# A nanobody along a strand of an HMA domain-containing protein

The surface covered by this nanobody centered on a short strand, where lysines sat beside hydrophobic side chains, and extended onto the flanking loops and a nearby helix. The target was an HMA domain-containing protein from Flavobacteriia, possibly one domain of it. All structures and binding effects described here were computed, and none was measured.

Target sequence: MNKIILTLGIILIGFTAQSQEIKKNKNAKEVIKVDGVCGMCKKRIESAALKTKGVKFAIWSPETHQLNVILDERKTEVATIQQNILNVGHDILLDDNKKLIAKEEAYNSVHPCCKYRSDEIVKDHKGELKKQKKNNK

Starting nanobody: QVQLVESGGGLVQAGGSLRLSCAASGSISSKYKTGWYRQAPGKQRELVATITDNGSTKYADSVKGRFTISRDNAKNTVYLQMNSLKPEDTAVYYCRHIEFTDSLSIEYWGQGTQVTVSS

Modelled complex:
């Protein structure tokens, strides 16, 4: 008897509290992994992110492929930022062996020396492989 | 949403056969391309074969006439039948599944299955 009454009270309280806590974060911090190799890629990726209404901050690292963004969730969402990045030819790296792939026309607009889908070009931008090939130290 | 499970790899003598399977779980798009890639030690990953949603197939020259890609739509599974295997077919074989929309493509990879062909 007491457990049934307490259970109903808990359910009602939990239900009410959950429905009242829907809010948008004005300064949501998100990380979007974006493929690319170079400083020209950095400029393209960051510019595409910052063109998205509600994005306040966007810094991309070629070493980690991480785009750190601050966004106003009342104005935009991660999916919109991702689409704008895809539109300038940069693939989105997702977890679980999954990618969002920019259309070929957009990827072809990436400068030839920054073709990040090519293993050869990626290796040329990594000084570590060139040091190993020299085998001088 | 989509997970790929590869199976059918293993050790086989030259001249033998293996059948690789790539089973897709979850909701699958009506527009897609599924394929097999392989990577031998010290080499770049290379295309082996592809099949599209409308049944069109493509093969690398090195496997034409020996390998056959096929699909079973009821099981959401793509197969690679590998006959007349050679030691140079030794590699990790990866399933790649690409789904197409009007605005983007979604790429999925499997974890890979080892194929070893002994002489």
């Amino acid at each position: 008897m007491n457990k049934i009454i307490l259970t109903l009270g808990i359910i009602l309280i939990g239900f009410t509290a959950q429905s009242q806590e829907i809010k948008k974060n004005k300064n949501a911090k998100e990380v979007i992994k974006v493929d690319g190799v170079c400083g020209m890629c950095k400029k393209r990726i960051e510019s595409a992110a910052l063109k998205t209404k509600g994005v306040k901050f966007a810094i991309w690292s070629p070493e980690t492929h991480q785009l750190n963004v601050i966004l106003d969730e009342r104005k935009t969402e991660v999916a919109t930022i991702q689409q704008n990045i895809l539109n300038v030819g940069h693939d989105i790296l997702l977890d679980d062996n999954k990618k969002l792939i920019a259309k070929e026309e957009a990827y072809n607009s990436v400068h030839p020396c920054c073709k990040y889908r090519s293993d050869e070009i990626v290796k040329d931008h990594k000084g570590e492989l060139k040091k190993q090939k020299k085998n001088n130290k | 949403q989509v997970q790929l499970v590869e199976s059918g790899g293993g050790l086989v003598q030259a001249g033998g056969s293996l059948r690789l399977s790539c089973a897709a779980s979850g909701s699958i798009s009506s527009k897609y391309k599924t394929g097999w890639y392989r990577q031998a030690p010290g080499k770049q990953r290379e295309l082996v074969a592809t099949i599209t949603d409308n049944g069109s197939t493509k093969y690398a020259d090195s496997v034409k006439g020996r390998f056959t890609i096929s699909r079973d739509n009821a099981k959401n599974t793509v197969y690679l039948q590998m006959n007349s295997l050679k030691p140079e077919d030794t590699a990790v074989y990866y399933c790649r599944h690409i789904e197409f929309t009007d605005s983007l493509s979604i790429e999925y990879w499997g974890q890979g299955t080892q194929v070893t062909v002994s002489s």

Numbering is sequential along each chain, not by an antibody scheme, and mutations always refer to the binder.

Initially, CDR3 and the adjoining framework paired with the target backbone: binder Ser105, Glu107 and Trp109 hydrogen-bonded to target Ile101, Lys99 and Asn97, respectively. Each mutant was made from, and compared with, the working design, the best one so far.

## Ser105Val/Glu107Phe

Ser105Val/Glu107Phe was predicted to diminish binding sharply. Both CDR3 residues had packed against target Ile101, and Glu107 had formed a salt bridge with target Lys99. Phenylalanine cannot supply that charge pairing, but the mutant had no reliable pose, so the cause remained uncertain.

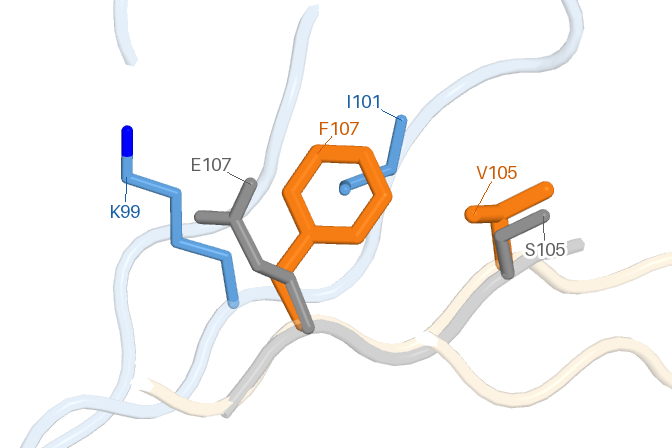
Ser105Val/Glu107Phe overlaid on the earlier pose near target Lys99 and Ile101, with old side chains gray, new ones orange and target residues blue. Throughout, dashed lines are the polar contacts of just the one model drawn; the text goes by what most predictions agree on, which may be fewer bonds.

## Ser105Arg/Glu107Asp

For Ser105Arg/Glu107Asp, the predicted effect was negative. No dependable pose emerged. Arginine brought positive charge toward a lysine-rich surface, while aspartate shortened the acid that had reached target Lys99; either could have mattered.

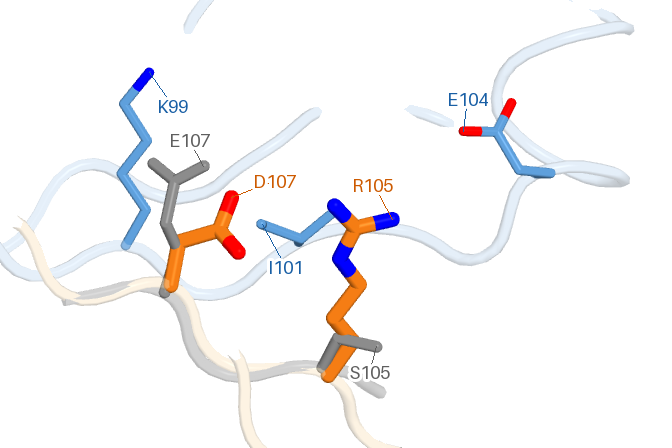
Ser105Arg/Glu107Asp superimposed on the earlier pose, with target Lys99, Ile101 and Glu104.

## Thr34Ser/Ser105Asn

Predicted affinity was higher with Thr34Ser/Ser105Asn, which became the working design. Position 34, in CDR1, made no persistent target contact before or after. Asn105 kept serine's backbone bond and packing with target Ile101, so the contacts did not explain the gain.

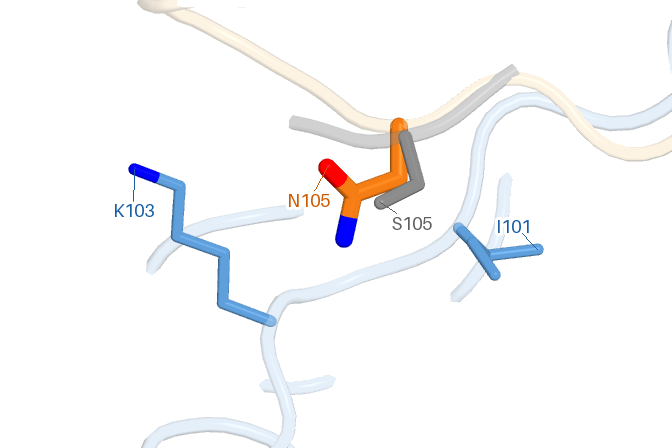
Ser105Asn beside target Ile101 and Lys103.

## Asp102Trp/Tyr108Trp

Asp102Trp/Tyr108Trp was computed to be unfavorable. In CDR3, Asp102 had made a backbone hydrogen bond to target Lys103, and Tyr108 had rested against target Lys98. Two bulky indoles may have been hard to accommodate, though the mutant's placement was too uncertain to tell.

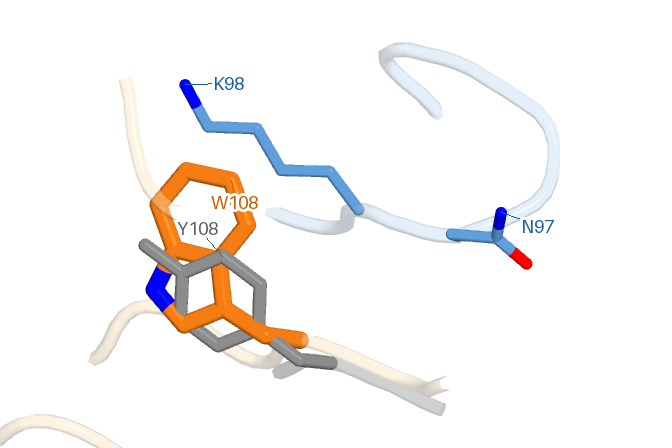
Tyr108Trp with target Asn97 and Lys98.

## Asn105Ser

Reverting with Asn105Ser lowered predicted affinity. Asn105 had paired with target Ile101, whereas the serine mutant could not be placed confidently. Since binder Ser34 remained, this isolated a benefit of asparagine, perhaps from its longer polar side chain.

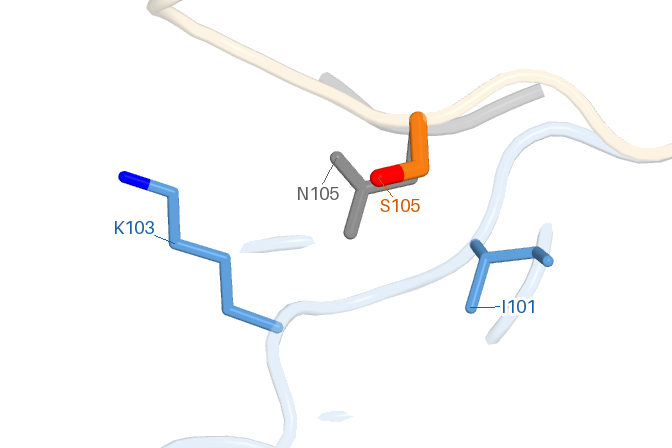
Asn105Ser near target Ile101 and Lys103.

## Ile106Leu/Glu107Phe

The predicted effect of Ile106Leu/Glu107Phe was strongly negative. Ile106 had packed against target Lys98 and Leu100, and its branched side chain suits a strand conformation. The mutant lacked a trustworthy pose. Both Phe107 mutants had now fared very poorly, casting suspicion on replacing the glutamate, although neither tested it alone.

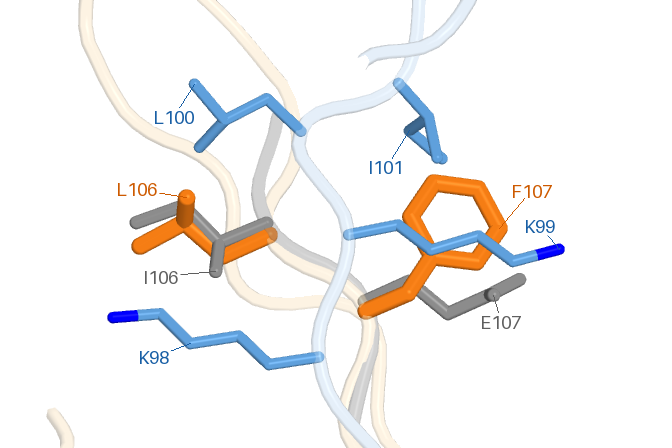
Ile106Leu/Glu107Phe laid over the earlier pose, alongside target Lys98, Lys99, Leu100 and Ile101.

## Tyr32Asn/Ile98Leu

Tyr32Asn/Ile98Leu was predicted to boost binding and was carried forward. Neither residue at CDR1 position 32 made a lasting target contact. In CDR3, Leu98 only grazed target Ile101, against which isoleucine had packed, and binder Asp102 lost its bond to target Lys103. These losses did not explain the improvement; an effect on loop conformation was possible.

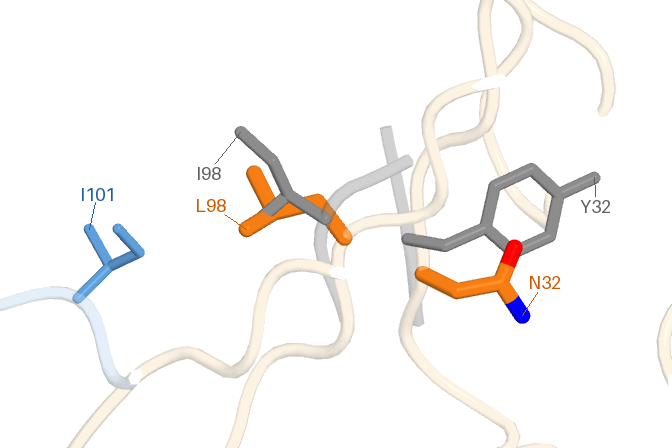
Ile98Leu and Tyr32Asn, shown with target Ile101.

## Tyr108Phe

With Tyr108Phe, predicted affinity was lower. The ring still lay against target Lys98, as aromatic rings often do along a lysine's aliphatic stem. Only the hydroxyl had gone, and no change in contacts accounted for the decline.

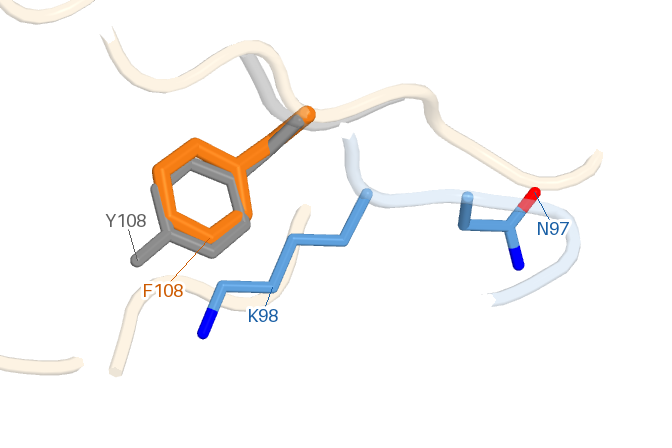
Tyr108Phe next to target Asn97 and Lys98.

## Asp102Glu/Glu107Asp

Asp102Glu/Glu107Asp was predicted to diminish binding. Position 102 still only brushed target Lys103. Asp107 retained the backbone bond to target Lys99 and the packing on Lys99 and Ile101; the original salt bridge was already absent from the working design. Both charges were conserved, suggesting that side-chain length mattered at one site or both.

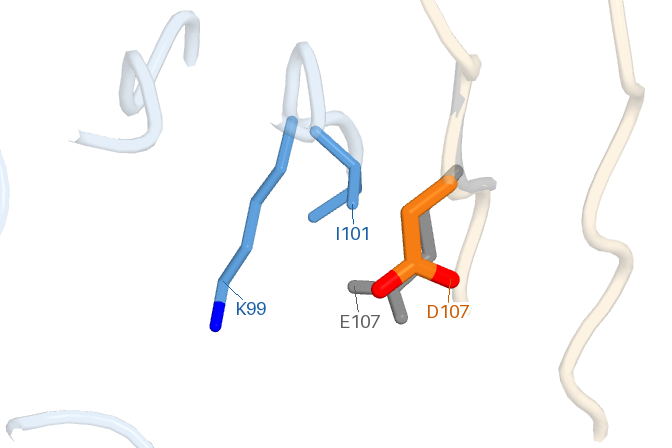
Glu107Asp with target Lys99 and Ile101.

## Asp102Glu/Tyr108His

The calculation found Asp102Glu/Tyr108His unfavorable. Glu102 stayed at the fringe of target Lys103, and the smaller, more polar His108 packed against target Lys98 as tyrosine had. The contacts offered no explanation.

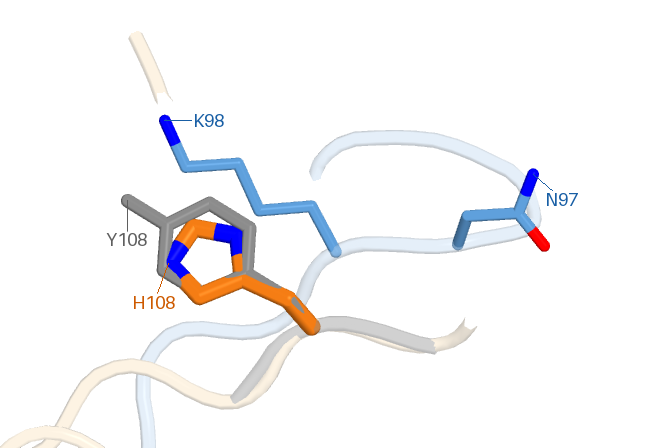
Tyr108His beside target Asn97 and Lys98.

## Leu104Phe

Leu104Phe gave a much higher predicted affinity and joined the working design. This CDR3 leucine had packed only against target Leu86. Phenylalanine also reached target Gln83 and Leu100, spanning helix and strand. The larger ring probably covered this mostly hydrophobic patch more completely, outweighing the loss of a backbone bond from binder Ser103 to target Gln83.

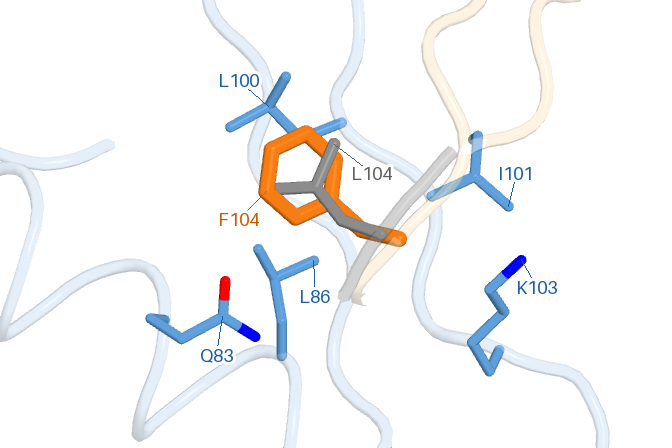
Leu104Phe among target Gln83, Leu86, Leu100, Ile101 and Lys103.

## Ser103Gly/Ile106Arg

Ser103Gly/Ile106Arg had a negative predicted effect. Gly103 formed a backbone bond to target Gln83, which serine had only skimmed. Arg106 kept isoleucine's contact with target Leu100 but lost that with Lys98. Binder Gln1 also lost its bond to target Lys98, and binder Phe104 its packing on target Gln83. Charge repulsion from arginine or added flexibility from glycine could have been responsible.

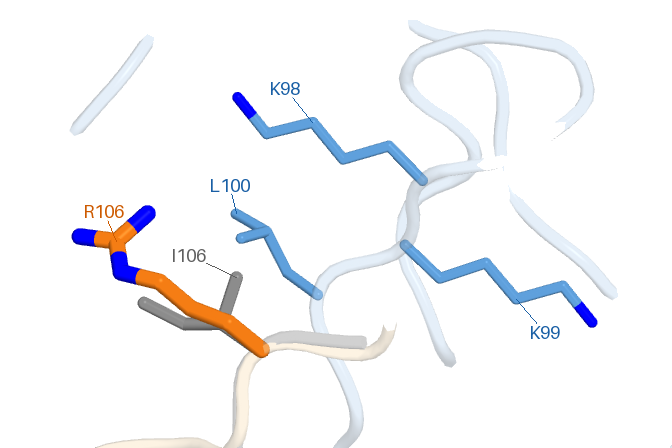
Ile106Arg near target Lys98, Lys99 and Leu100.

## Tyr108Asn

Tyr108Asn left predicted affinity about the same and was not kept. Asparagine still packed against target Lys98, although binder Gln1 lost its hydrogen bond to that lysine. In this background, an aromatic ring appeared dispensable.

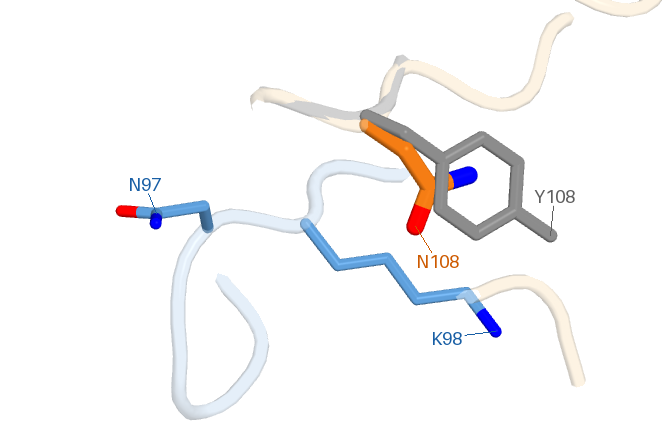
Tyr108Asn alongside target Asn97 and Lys98.

## Tyr108Ile

The computed effect of Tyr108Ile was essentially neutral, so tyrosine stayed. Isoleucine maintained the contact with target Lys98. Binder Ser103 and Trp109 gained backbone bonds to target Gln83 and Asn97, respectively, while binder Ile106 lost its packing on target Lys98 and Leu100. These changes may have canceled out.

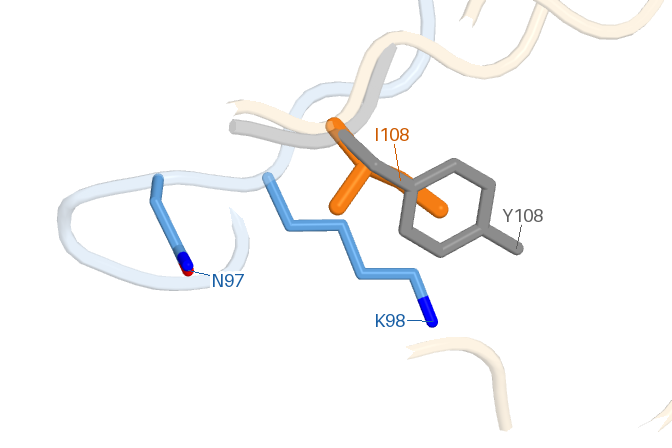
Tyr108Ile with target Asn97 and Lys98.

## Asp102Asn/Tyr108Ser

Asp102Asn/Tyr108Ser made little difference to predicted binding and was set aside. Position 102 remained marginal to target Lys103, and the small Ser108 gave up tyrosine's packing, just grazing target Asn97 and Lys98. That lysine lost contacts with binder Gln1 and Ile106 but gained a backbone bond from binder Val2, possibly compensating.

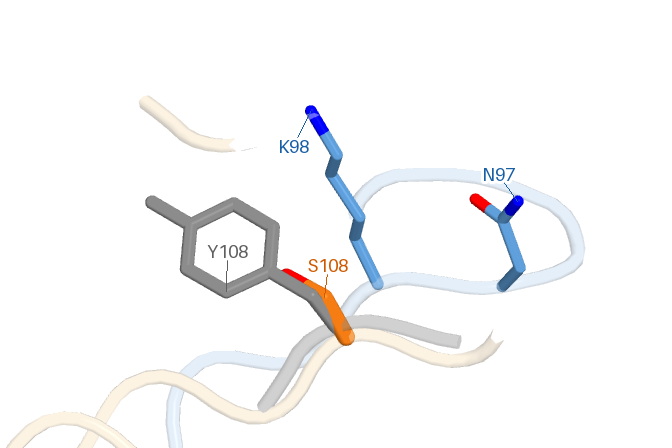
Tyr108Ser near target Asn97 and Lys98.

## Asp102Arg

Predicted affinity was practically unchanged by Asp102Arg, and the working design stood. Like aspartate, arginine scarcely met target Lys103. Tolerance of a charge reversal argued against an important electrostatic role here.

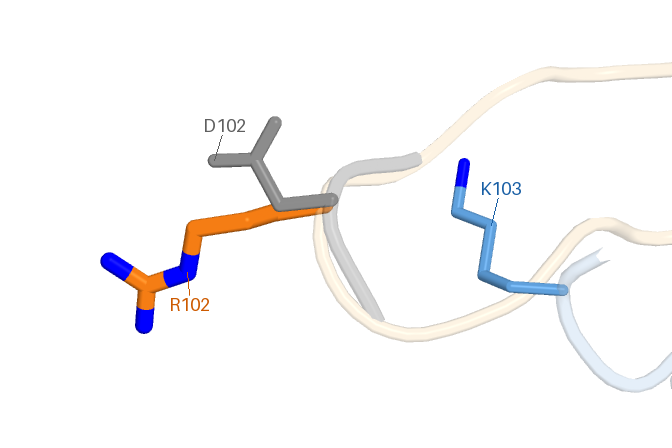
Asp102Arg beside target Lys103.

## Asp102Glu

Asp102Glu alone was also computed to be neutral and was not adopted. Contact with target Lys103 remained minimal. This pointed to Glu107Asp and Tyr108His as the likelier liabilities in the earlier pairs, although those lacked Phe104.

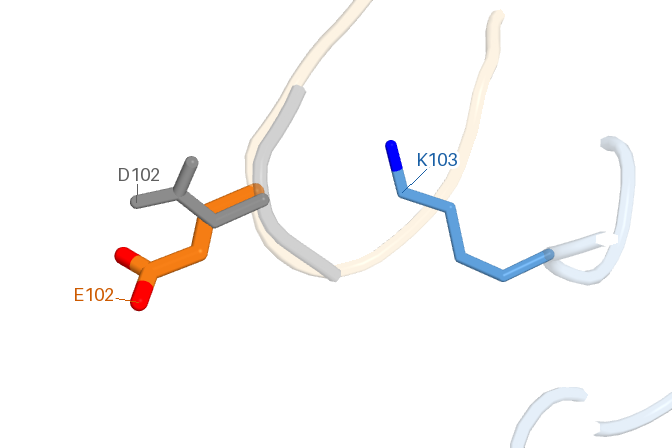
Asp102Glu with target Lys103.

## The final design

The best design carried Tyr32Asn/Thr34Ser/Ile98Leu/Leu104Phe/Ser105Asn. Its predicted affinity was far higher than the starting nanobody's, and its interface was modeled with moderate confidence.

Final nanobody: QVQLVESGGGLVQAGGSLRLSCAASGSISSKNKSGWYRQAPGKQRELVATITDNGSTKYADSVKGRFTISRDNAKNTVYLQMNSLKPEDTAVYYCRHLEFTDSFNIEYWGQGTQVTVSS

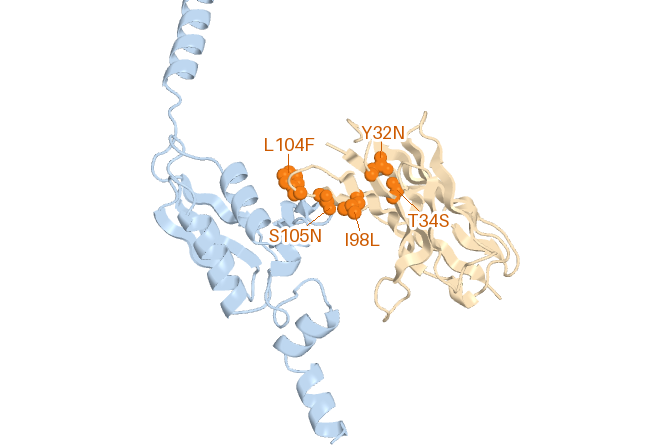
The whole final complex, with the target pale blue, the binder pale orange and side chains that differ from the start as orange spheres.

## What this target wants

The predictions favored a binder that paired along the target strand, with backbone bonds from positions 105, 107 and 109 to target Ile101, Lys99 and Asn97. At the margins, binder Gln1, Gln44 and Thr101 hydrogen-bonded to target Lys98, Asp119 and Lys103, respectively, but were never varied.

The clearest preference was for phenylalanine at 104, covering target Gln83, Leu86 and Leu100. At 105, asparagine was preferred to serine, and in the final model its amide-bearing residue also hydrogen-bonded to target Lys103. Hydrophobic Ile106, against target Lys98 and Leu100, and the long acidic Glu107, against target Ile101, looked worth keeping. Every mutant replacing either fared worse, especially those with Phe107, though each carried a second mutation.

Positions 102 and 108 offered no predicted gain. With Phe104 present, 102 accepted acidic, neutral or basic side chains, and 108 accepted asparagine, isoleucine or serine. In earlier backgrounds, the predictions disfavored Phe108 and the pairs containing His108, Trp108, Val105 or Arg105, so those were choices to avoid.